# A helical minibinder against a Synergistaceae DUF4125 protein

The starting design is an 88-residue, three-helix minibinder that lays its third helix across a DUF4125 domain-containing protein from Synergistaceae.

Target sequence: MRARAPRTPRRGALVVRRPVPRRAGGRDDAAHKKRIPAETQRNGGMTMKELIKEIIALEWAFFDKVQNEGGRADCQDDFRTFEIMRGSQYEAWDEATLESWRDDLEAAKAEGRNPLAEKYGYMMIIDAPEENRALAAMLPPVSEEKKNLAREITKRLAPQNAAFAARYPLLAAHARPLSGAGGECTSIETYQTGELWTYSERTLRLLAARVSELEARGESYAELVIENGLKRRGFAGLAHAEEILRTRRAGD

Starting binder: MESLEELVKRIKKLFAELKEELAALADDDDDDDDDDDDEIEEIRKLKKKYSKKFAKIADEVDNDNNEEAEIILYLAQEQLWDMIMSRF

Structure prediction before any mutation:
Amino acid sequence: MRARAPRTPRRGALVVRRPVPRRAGGRDDAAHKKRIPAETQRNGGMTMKELIKEIIALEWAFFDKVQNEGGRADCQDDFRTFEIMRGSQYEAWDEATLESWRDDLEAAKAEGRNPLAEKYGYMMIIDAPEENRALAAMLPPVSEEKKNLAREITKRLAPQNAAFAARYPLLAAHARPLSGAGGECTSIETYQTGELWTYSERTLRLLAARVSELEARGESYAELVIENGLKRRGFAGLAHAEEILRTRRAGD
Amino acid sequence: MESLEELVKRIKKLFAELKEELAALADDDDDDDDDDDDEIEEIRKLKKKYSKKFAKIADEVDNDNNEEAEIILYLAQEQLWDMIMSRF
């Protein structure tokens, strides 16, 4: 693996400036309503990075709301880690899937739902359905079609996770277990299913198509997500991180 | 200096203990339809306890400036967050 010369990463938010000032001097009555169109950040040159930042901000607002309890968990104060974890996933998505998920998040907000809380609830139900019957009654029901769509995605990802473990065994030894509902740790399958159940059917279909598109190009969605997170943490990628772990063995 | 294998064991033990304590709080026979306020408070206390334990491990890794351990913590961190946040 070839280390690149230092790059100047794009720092800070892309939103440095206020909205376009010409809405009031415009030719259109809608401009006089003093609204910022939701699509201003999406249309007219919005980058994928800007869309991802918007999604993360929406999700952070949901995540932060759980903090209305006293004695909150330390992770609810750690936006930097949250941004890395969510951004690593969203950098693997295409624009259509991101837009659909952003719309899902906006709809949940308008309905007074919290998809991040729902995700954690679904994970509990998947791991221990009998112990969590009361919780299941409080969560949005998951249609059989959604369950089937989510299962189709996780079944495609399973061989990708296995291939990752074969190519990067040191990294894989410390990642989530591949499966193991009711086991010692939340498996990749449980985590993925719980999150997929929070998506609309439209978002699920778009994500499934994106995963298939990556496979058609010889790319692994599963590996891309982990690699994106490592890069956001300052490592050059999967091979670099694997070599770091391997070099430690020299002290053995 | 703590070996990588010992660090991994400490993390796994922390996860196993958290899971066991969360299970002990979820008394199915008594709490199926109960008001969640008292249970929520006990879960909050438990989340804080284990977040602190994980933060101590993370601080030890930072003090060592150990890239190897940083990778391990990154791979484990999302799972810890899921366990802490999945009991409300």

Early in helix 3, the binder's Ile71, Ile72 and Leu75 meet a largely nonpolar patch that includes target Leu171, His174, Phe235 and Leu245. Farther along, binder Trp81 sits by target Phe63 and Phe82, and binder Asp82 forms a salt bridge with target Arg176. Helices 1 and 2 make lighter contact. Nothing here is measured: all structures and effects on binding are a model's predictions.

## K19R

Binder Lys19, in helix 1, hydrogen-bonds to the backbone of target Gly182 and Gly183 and leans on Glu184. With arginine, predicted affinity is essentially unchanged. The pose shifts and the hydrogen bonds move to target Gly183 and Glu184, suggesting that either basic side chain suits this loop. The starting sequence remains the working design.

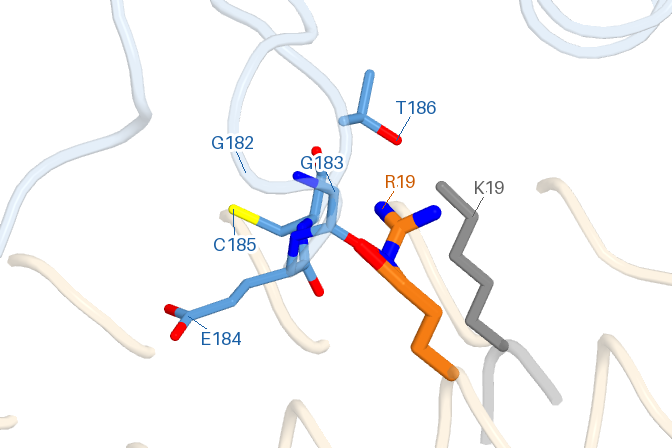
K19R beside target Gly182, Gly183 and Glu184, with the old side chain gray, the new one orange and target residues blue. Throughout, dashed lines are the polar contacts of just the one model drawn; only those that persist from model to model count as bonds in the text.

## F15L

Phe15, also in the binder's first helix, has no consistent contact with the target. The leucine mutant is predicted to bind about as well and is not kept. Leucine does not engage the target either, so the ring seems to matter little to the interface.

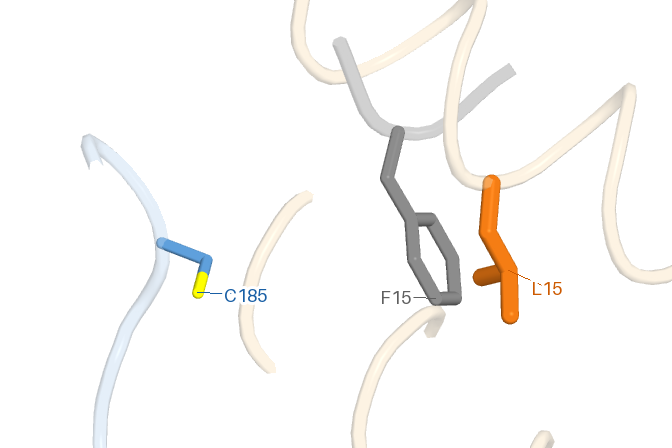
F15L, shown with target Cys185.

## I72M

Binder Ile72 rests against target His174 and Leu245. Methionine leaves predicted binding about level, and isoleucine stays. In a shifted pose, the new side chain keeps His174 but leaves Leu245, so the site apparently tolerates a different shape of similar bulk.

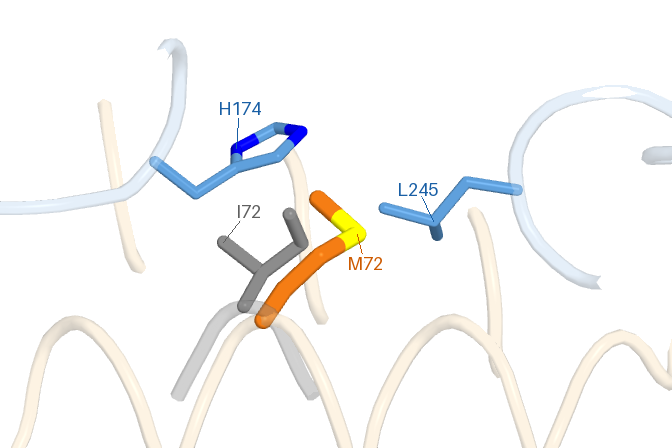
I72M with target His174 and Leu245.

## E5I + L75F + A76V

In the binder, Glu5 of helix 1 lies near the like-charged target Asp252, Leu75 touches target Leu171 and His174, and Ala76 grazes that histidine. Changing all three makes no appreciable difference to predicted affinity, and the mutant is set aside.

The pose moves, and Phe75 additionally reaches target Phe164, Ala175 and Ile226. Ile5 has no lasting partner, and Val76 remains peripheral. The mutations could be individually neutral or could offset one another.

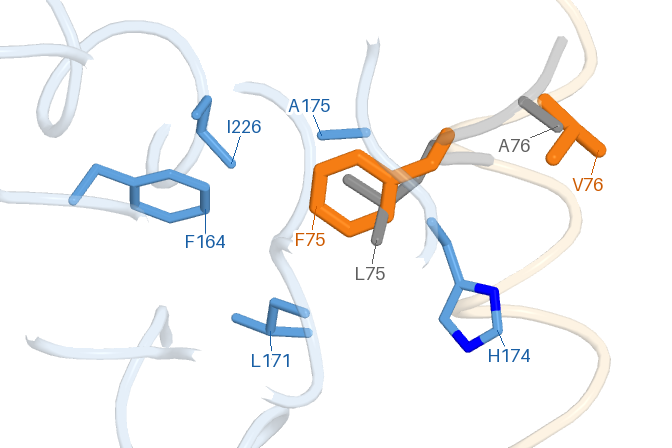
L75F + A76V among target Phe164, Leu171, His174, Ala175 and Ile226.

## E39R

Glu39, in binder helix 2, makes no regular contact with the target. Reversing its charge is predicted to boost binding. Arg39 forms a salt bridge with target Glu69, and binder Lys47 gains a hydrogen bond to the backbone of target Gly71. Complementary charge probably helps fasten helix 2 to this loop. E39R enters the working design.

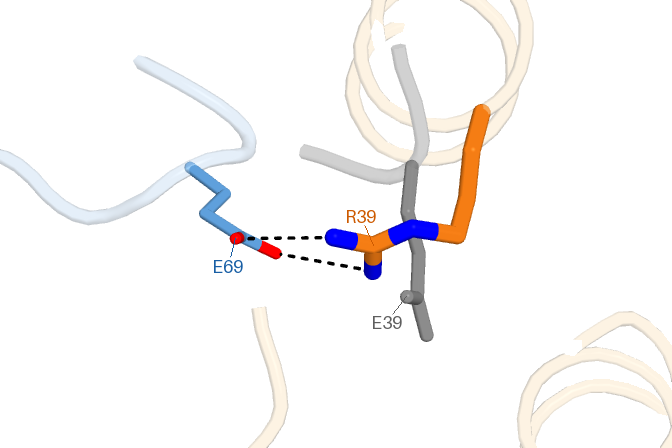
E39R and target Glu69, with the old binder overlaid on the new pose.

## L75N

Binder Leu75 now lies against target Leu171, His174 and Ala175. With asparagine, predicted affinity is far lower, and the mutation is rejected. No reliable pose emerges, but a likely cost is placing a polar amide against a surface suited to hydrocarbon.

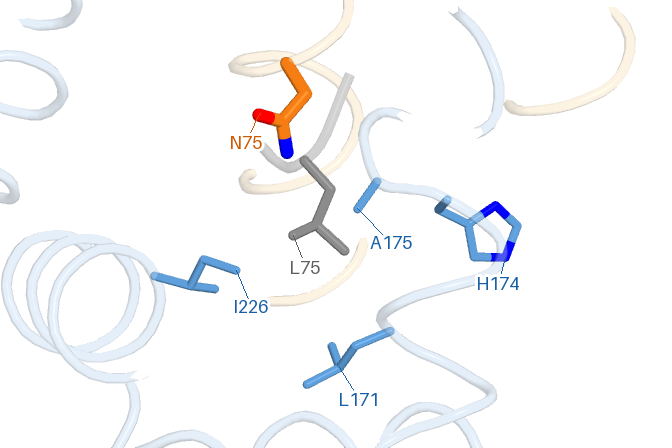
L75N laid onto the earlier design's pose, with target Leu171, His174, Ala175 and Ile226.

## W81N

The indole of binder Trp81 contacts target Phe63, Cys75, Asp78, Thr81, Phe82 and Met85. The asparagine mutant is expected to be a weaker binder and is dropped. Asn81 retains only Cys75 and the binder shifts, presumably because a small polar group cannot fill this broad pocket.

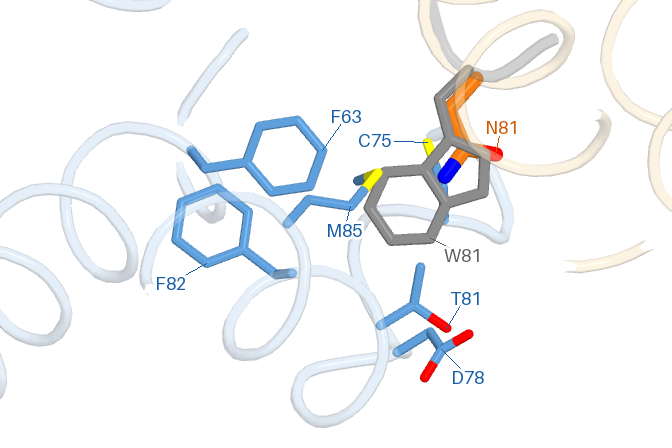
W81N among target Phe63, Cys75, Asp78, Thr81, Phe82 and Met85.

## K47S + I71L + I72S

Binder Lys47, in helix 2, holds the target loop around Gly71. In helix 3, Ile71 nestles among target Phe235, Ala241, Ile244 and Leu245, while Ile72 touches target His174 and Leu245. The triple mutant is predicted to bind far worse and is discarded. Its placement is too uncertain to read contacts from. Disturbing two patches at once may be responsible, but no single mutation can be blamed.

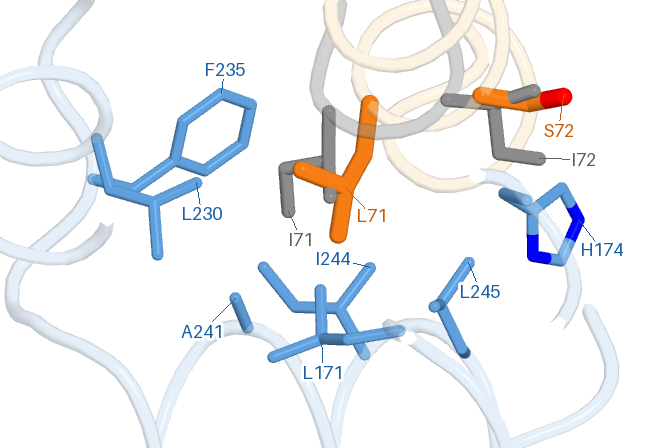
I71L + I72S with target His174, Phe235, Ala241, Ile244 and Leu245.

## I72A

This mutation trims binder Ile72, next to target His174 and Leu245, to a methyl group. Predicted affinity is lower, so isoleucine is retained. Ala72 touches only His174. Methionine also gives up Leu245 without penalty, so reduced nonpolar bulk is a likelier cause than that particular contact.

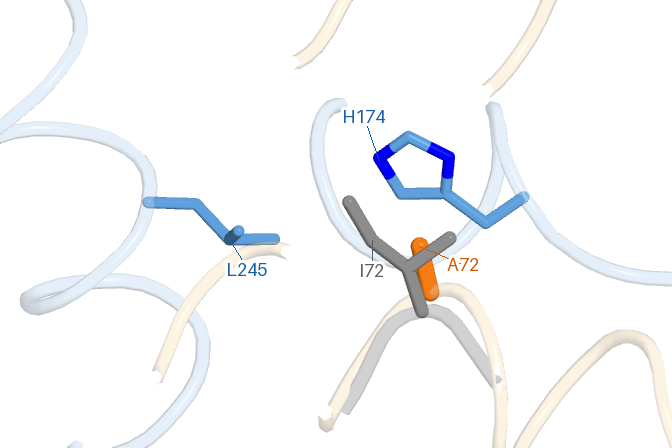
I72A beside target His174 and Leu245.

## W81F

Phenylalanine replaces binder Trp81 in the pocket around target Phe63 and Phe82. The change is predicted to diminish binding and is not adopted. In a shifted pose, the ring keeps target Phe63, Cys75, Thr81 and Met85 but misses Asp78 and Phe82. Aromatic character alone seems insufficient without the indole's reach.

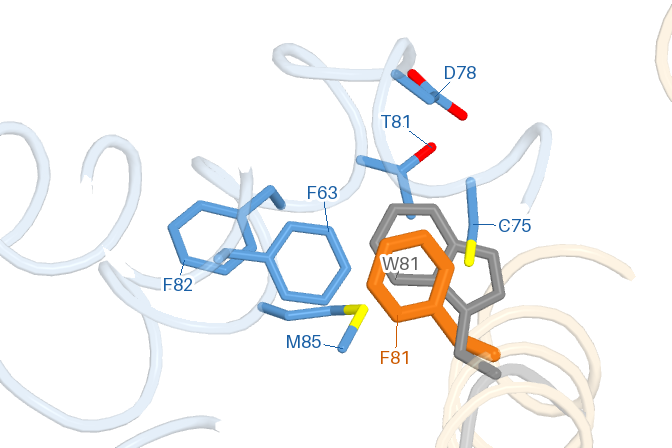
W81F with target Phe63, Cys75, Asp78, Thr81, Phe82 and Met85.

## R39P

Binder Arg39 pairs with target Glu69. With proline there, the mutant is predicted to bind worse. The salt bridge disappears and the pose changes. Proline, which lacks a backbone amide hydrogen, may also unsettle helix 2. Arginine stays.

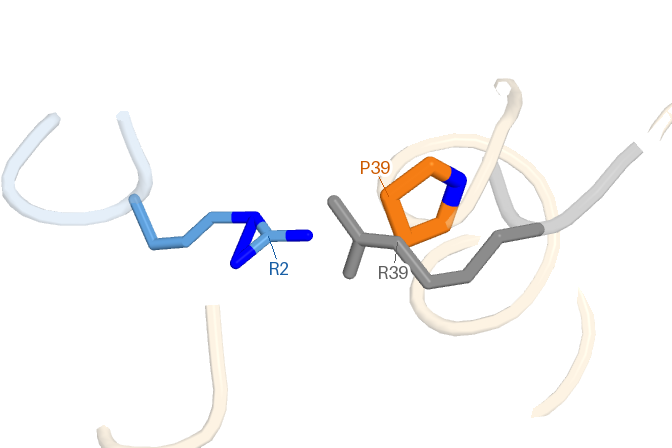
R39P and target Arg2, with the old binder overlaid on the new pose.

## Q79T

Gln79, in binder helix 3, lies against target Arg176. Threonine gives lower predicted affinity and is not kept. It touches target Cys185 instead, and as the pose shifts, binder Glu67 and Glu70 leave target Phe235. The shorter, branched side chain may seat the helix less well.

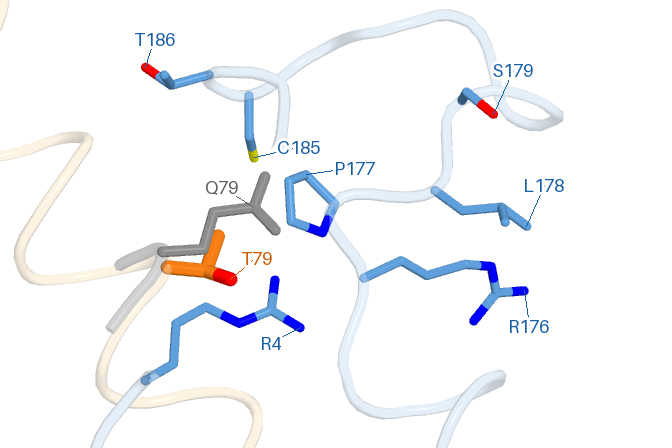
Q79T with target residues including Arg176 and Cys185.

## W81M

Binder Trp81, which spans its pocket from target Phe63 to Met85, becomes a flexible methionine. A weaker binder is expected, and tryptophan remains. Met81 reaches only target Phe63 and Cys75. Together with the asparagine and phenylalanine results, this suggests that the pocket favors a large, flat side chain.

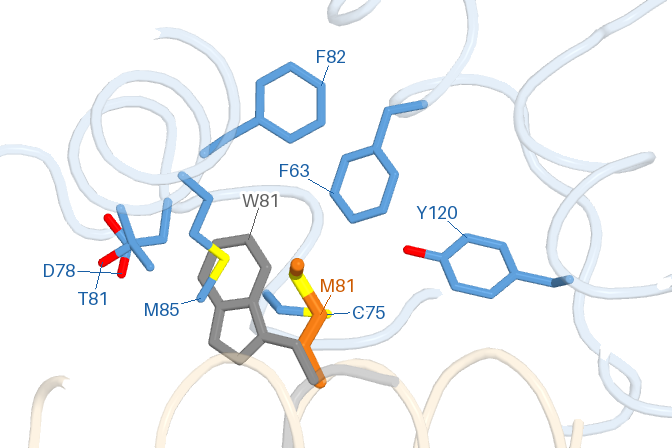
W81M among target residues including Phe63, Cys75, Phe82 and Met85.

## L75F

Binder Leu75, against target Leu171, His174 and Ala175, now changes to phenylalanine alone. Predicted affinity is far higher, and L75F joins the working design.

The ring keeps those neighbors and extends to target Ile226, probably filling the nonpolar hollow more completely. At the binder's tail, Arg87 gains a backbone hydrogen bond with target Glu69. The same mutation brings no net gain alongside E5I + A76V, so those companions, or the absence of Arg39, may mask its benefit.

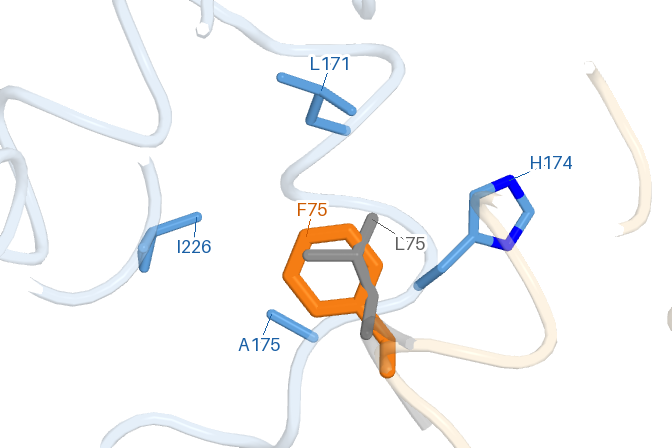
L75F with target Leu171, His174, Ala175 and Ile226.

## E78A + W81M + F88N

Binder Glu78, in helix 3, touches target Met85 and forms a salt bridge with Arg176. The binder's Trp81 fills its pocket, and its terminal Phe88 lies among target residues including Tyr120, Met124 and Leu135. Mutating them together is predicted to diminish binding, so the working design stands.

Ala78 keeps target Met85 and hydrogen-bonds to Arg176 through its own backbone. Met81 covers less of the pocket, and Asn88 only brushes target Met124. W81M is unfavorable by itself, leaving the other mutations' contributions unresolved.

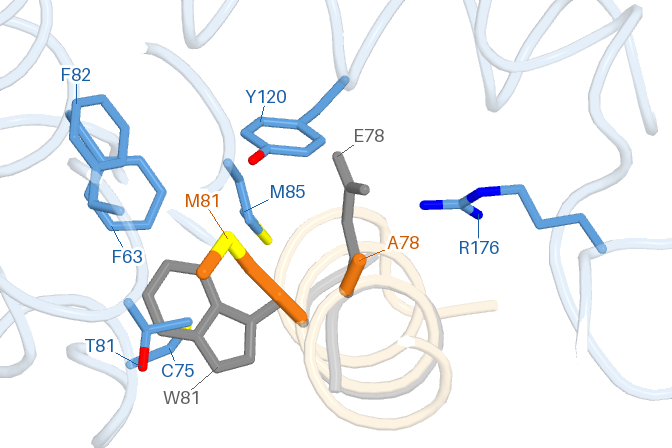
E78A + W81M with target Phe63, Cys75, Phe82, Met85 and Arg176.

## A55K + Y74M + S86M

Binder Ala55, in helix 2, has no stable target partner. Tyr74, in helix 3, contacts target Gly229, Leu230 and Arg233, and Ser86, in the tail, touches target Met124. This mutant is predicted to bind better and becomes the working design.

Lys55 stays unengaged, Met74 keeps target Leu230 and Arg233, and Met86 spreads over target Tyr120, Met123, Met124 and Thr186. That added packing is a plausible source of the gain, although no mutant isolates it. The salt bridge from binder Glu78 to target Arg176 is lost.

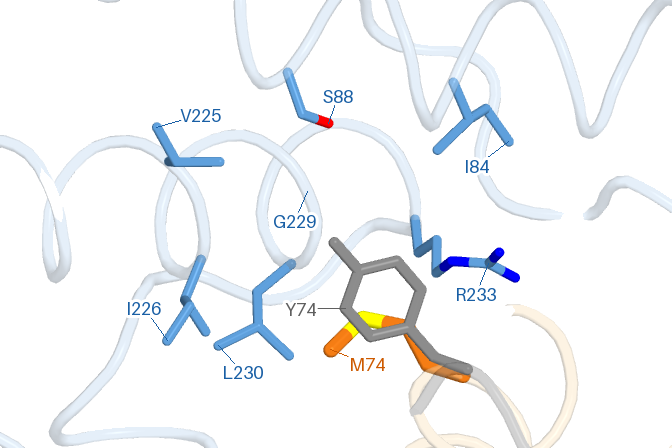
Y74M with target residues including Gly229, Leu230 and Arg233.

## E78A

Binder Glu78 now simply rests on target Met85. Shortening it to alanine leaves predicted affinity much the same, and glutamate is kept. Ala78 preserves that contact and adds a backbone hydrogen bond to target Arg176, so the carboxylate appears dispensable in this background.

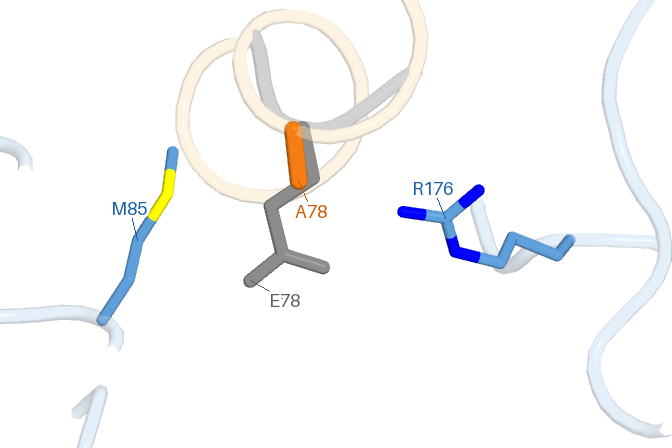
E78A beside target Met85 and Arg176.

## I71F

Binder Ile71 is surrounded by target Leu230, Phe235, Ala241, Ile244 and Leu245. The phenylalanine mutant is expected to be a weaker binder and is not carried forward. Phe71 keeps these neighbors and adds target Leu171, but binder Phe75 loses that same leucine, and binder Glu68 loses its salt bridge to target Arg248. The two rings, a helical turn apart, may compete for room.

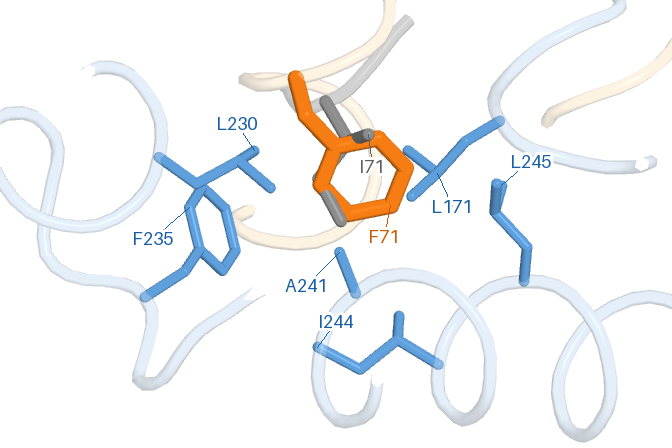
I71F among target Leu171, Leu230, Phe235, Ala241, Ile244 and Leu245.

## E39R + A55K + Y74M + L75F + S86M

The best design overall carries these five mutations. Its interface is modelled with confidence, and it is predicted to bind far better than the starting design.

Final binder: MESLEELVKRIKKLFAELKEELAALADDDDDDDDDDDDRIEEIRKLKKKYSKKFKKIADEVDNDNNEEAEIILMFAQEQLWDMIMMRF

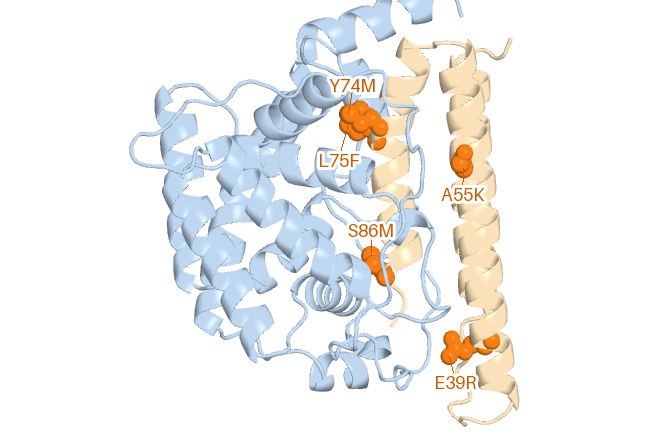
The final complex, with the target pale blue, the binder pale orange and mutated side chains as orange spheres.

## What this target wants from a binder

The predictions favor a helix whose nonpolar side chains are each sized to their site. On the binder, that means tryptophan at 81 for the pocket by target Phe63 and Phe82, phenylalanine at 75 reaching toward target Ile226, isoleucine at 71, and a medium-sized hydrophobic residue at 72. They also favor arginine at binder position 39, opposite target Glu69. Methionines at binder positions 74 and 86 are supported only as a set with Lys55, while positions 15, 19 and 78 tolerate the single substitutions tried.

The changes to avoid in the binder, by the same predictions, are a smaller residue at 81, a polar one like asparagine at 75, alanine at 72, threonine at 79, proline at 39, and a second ring at 71 beside Phe75.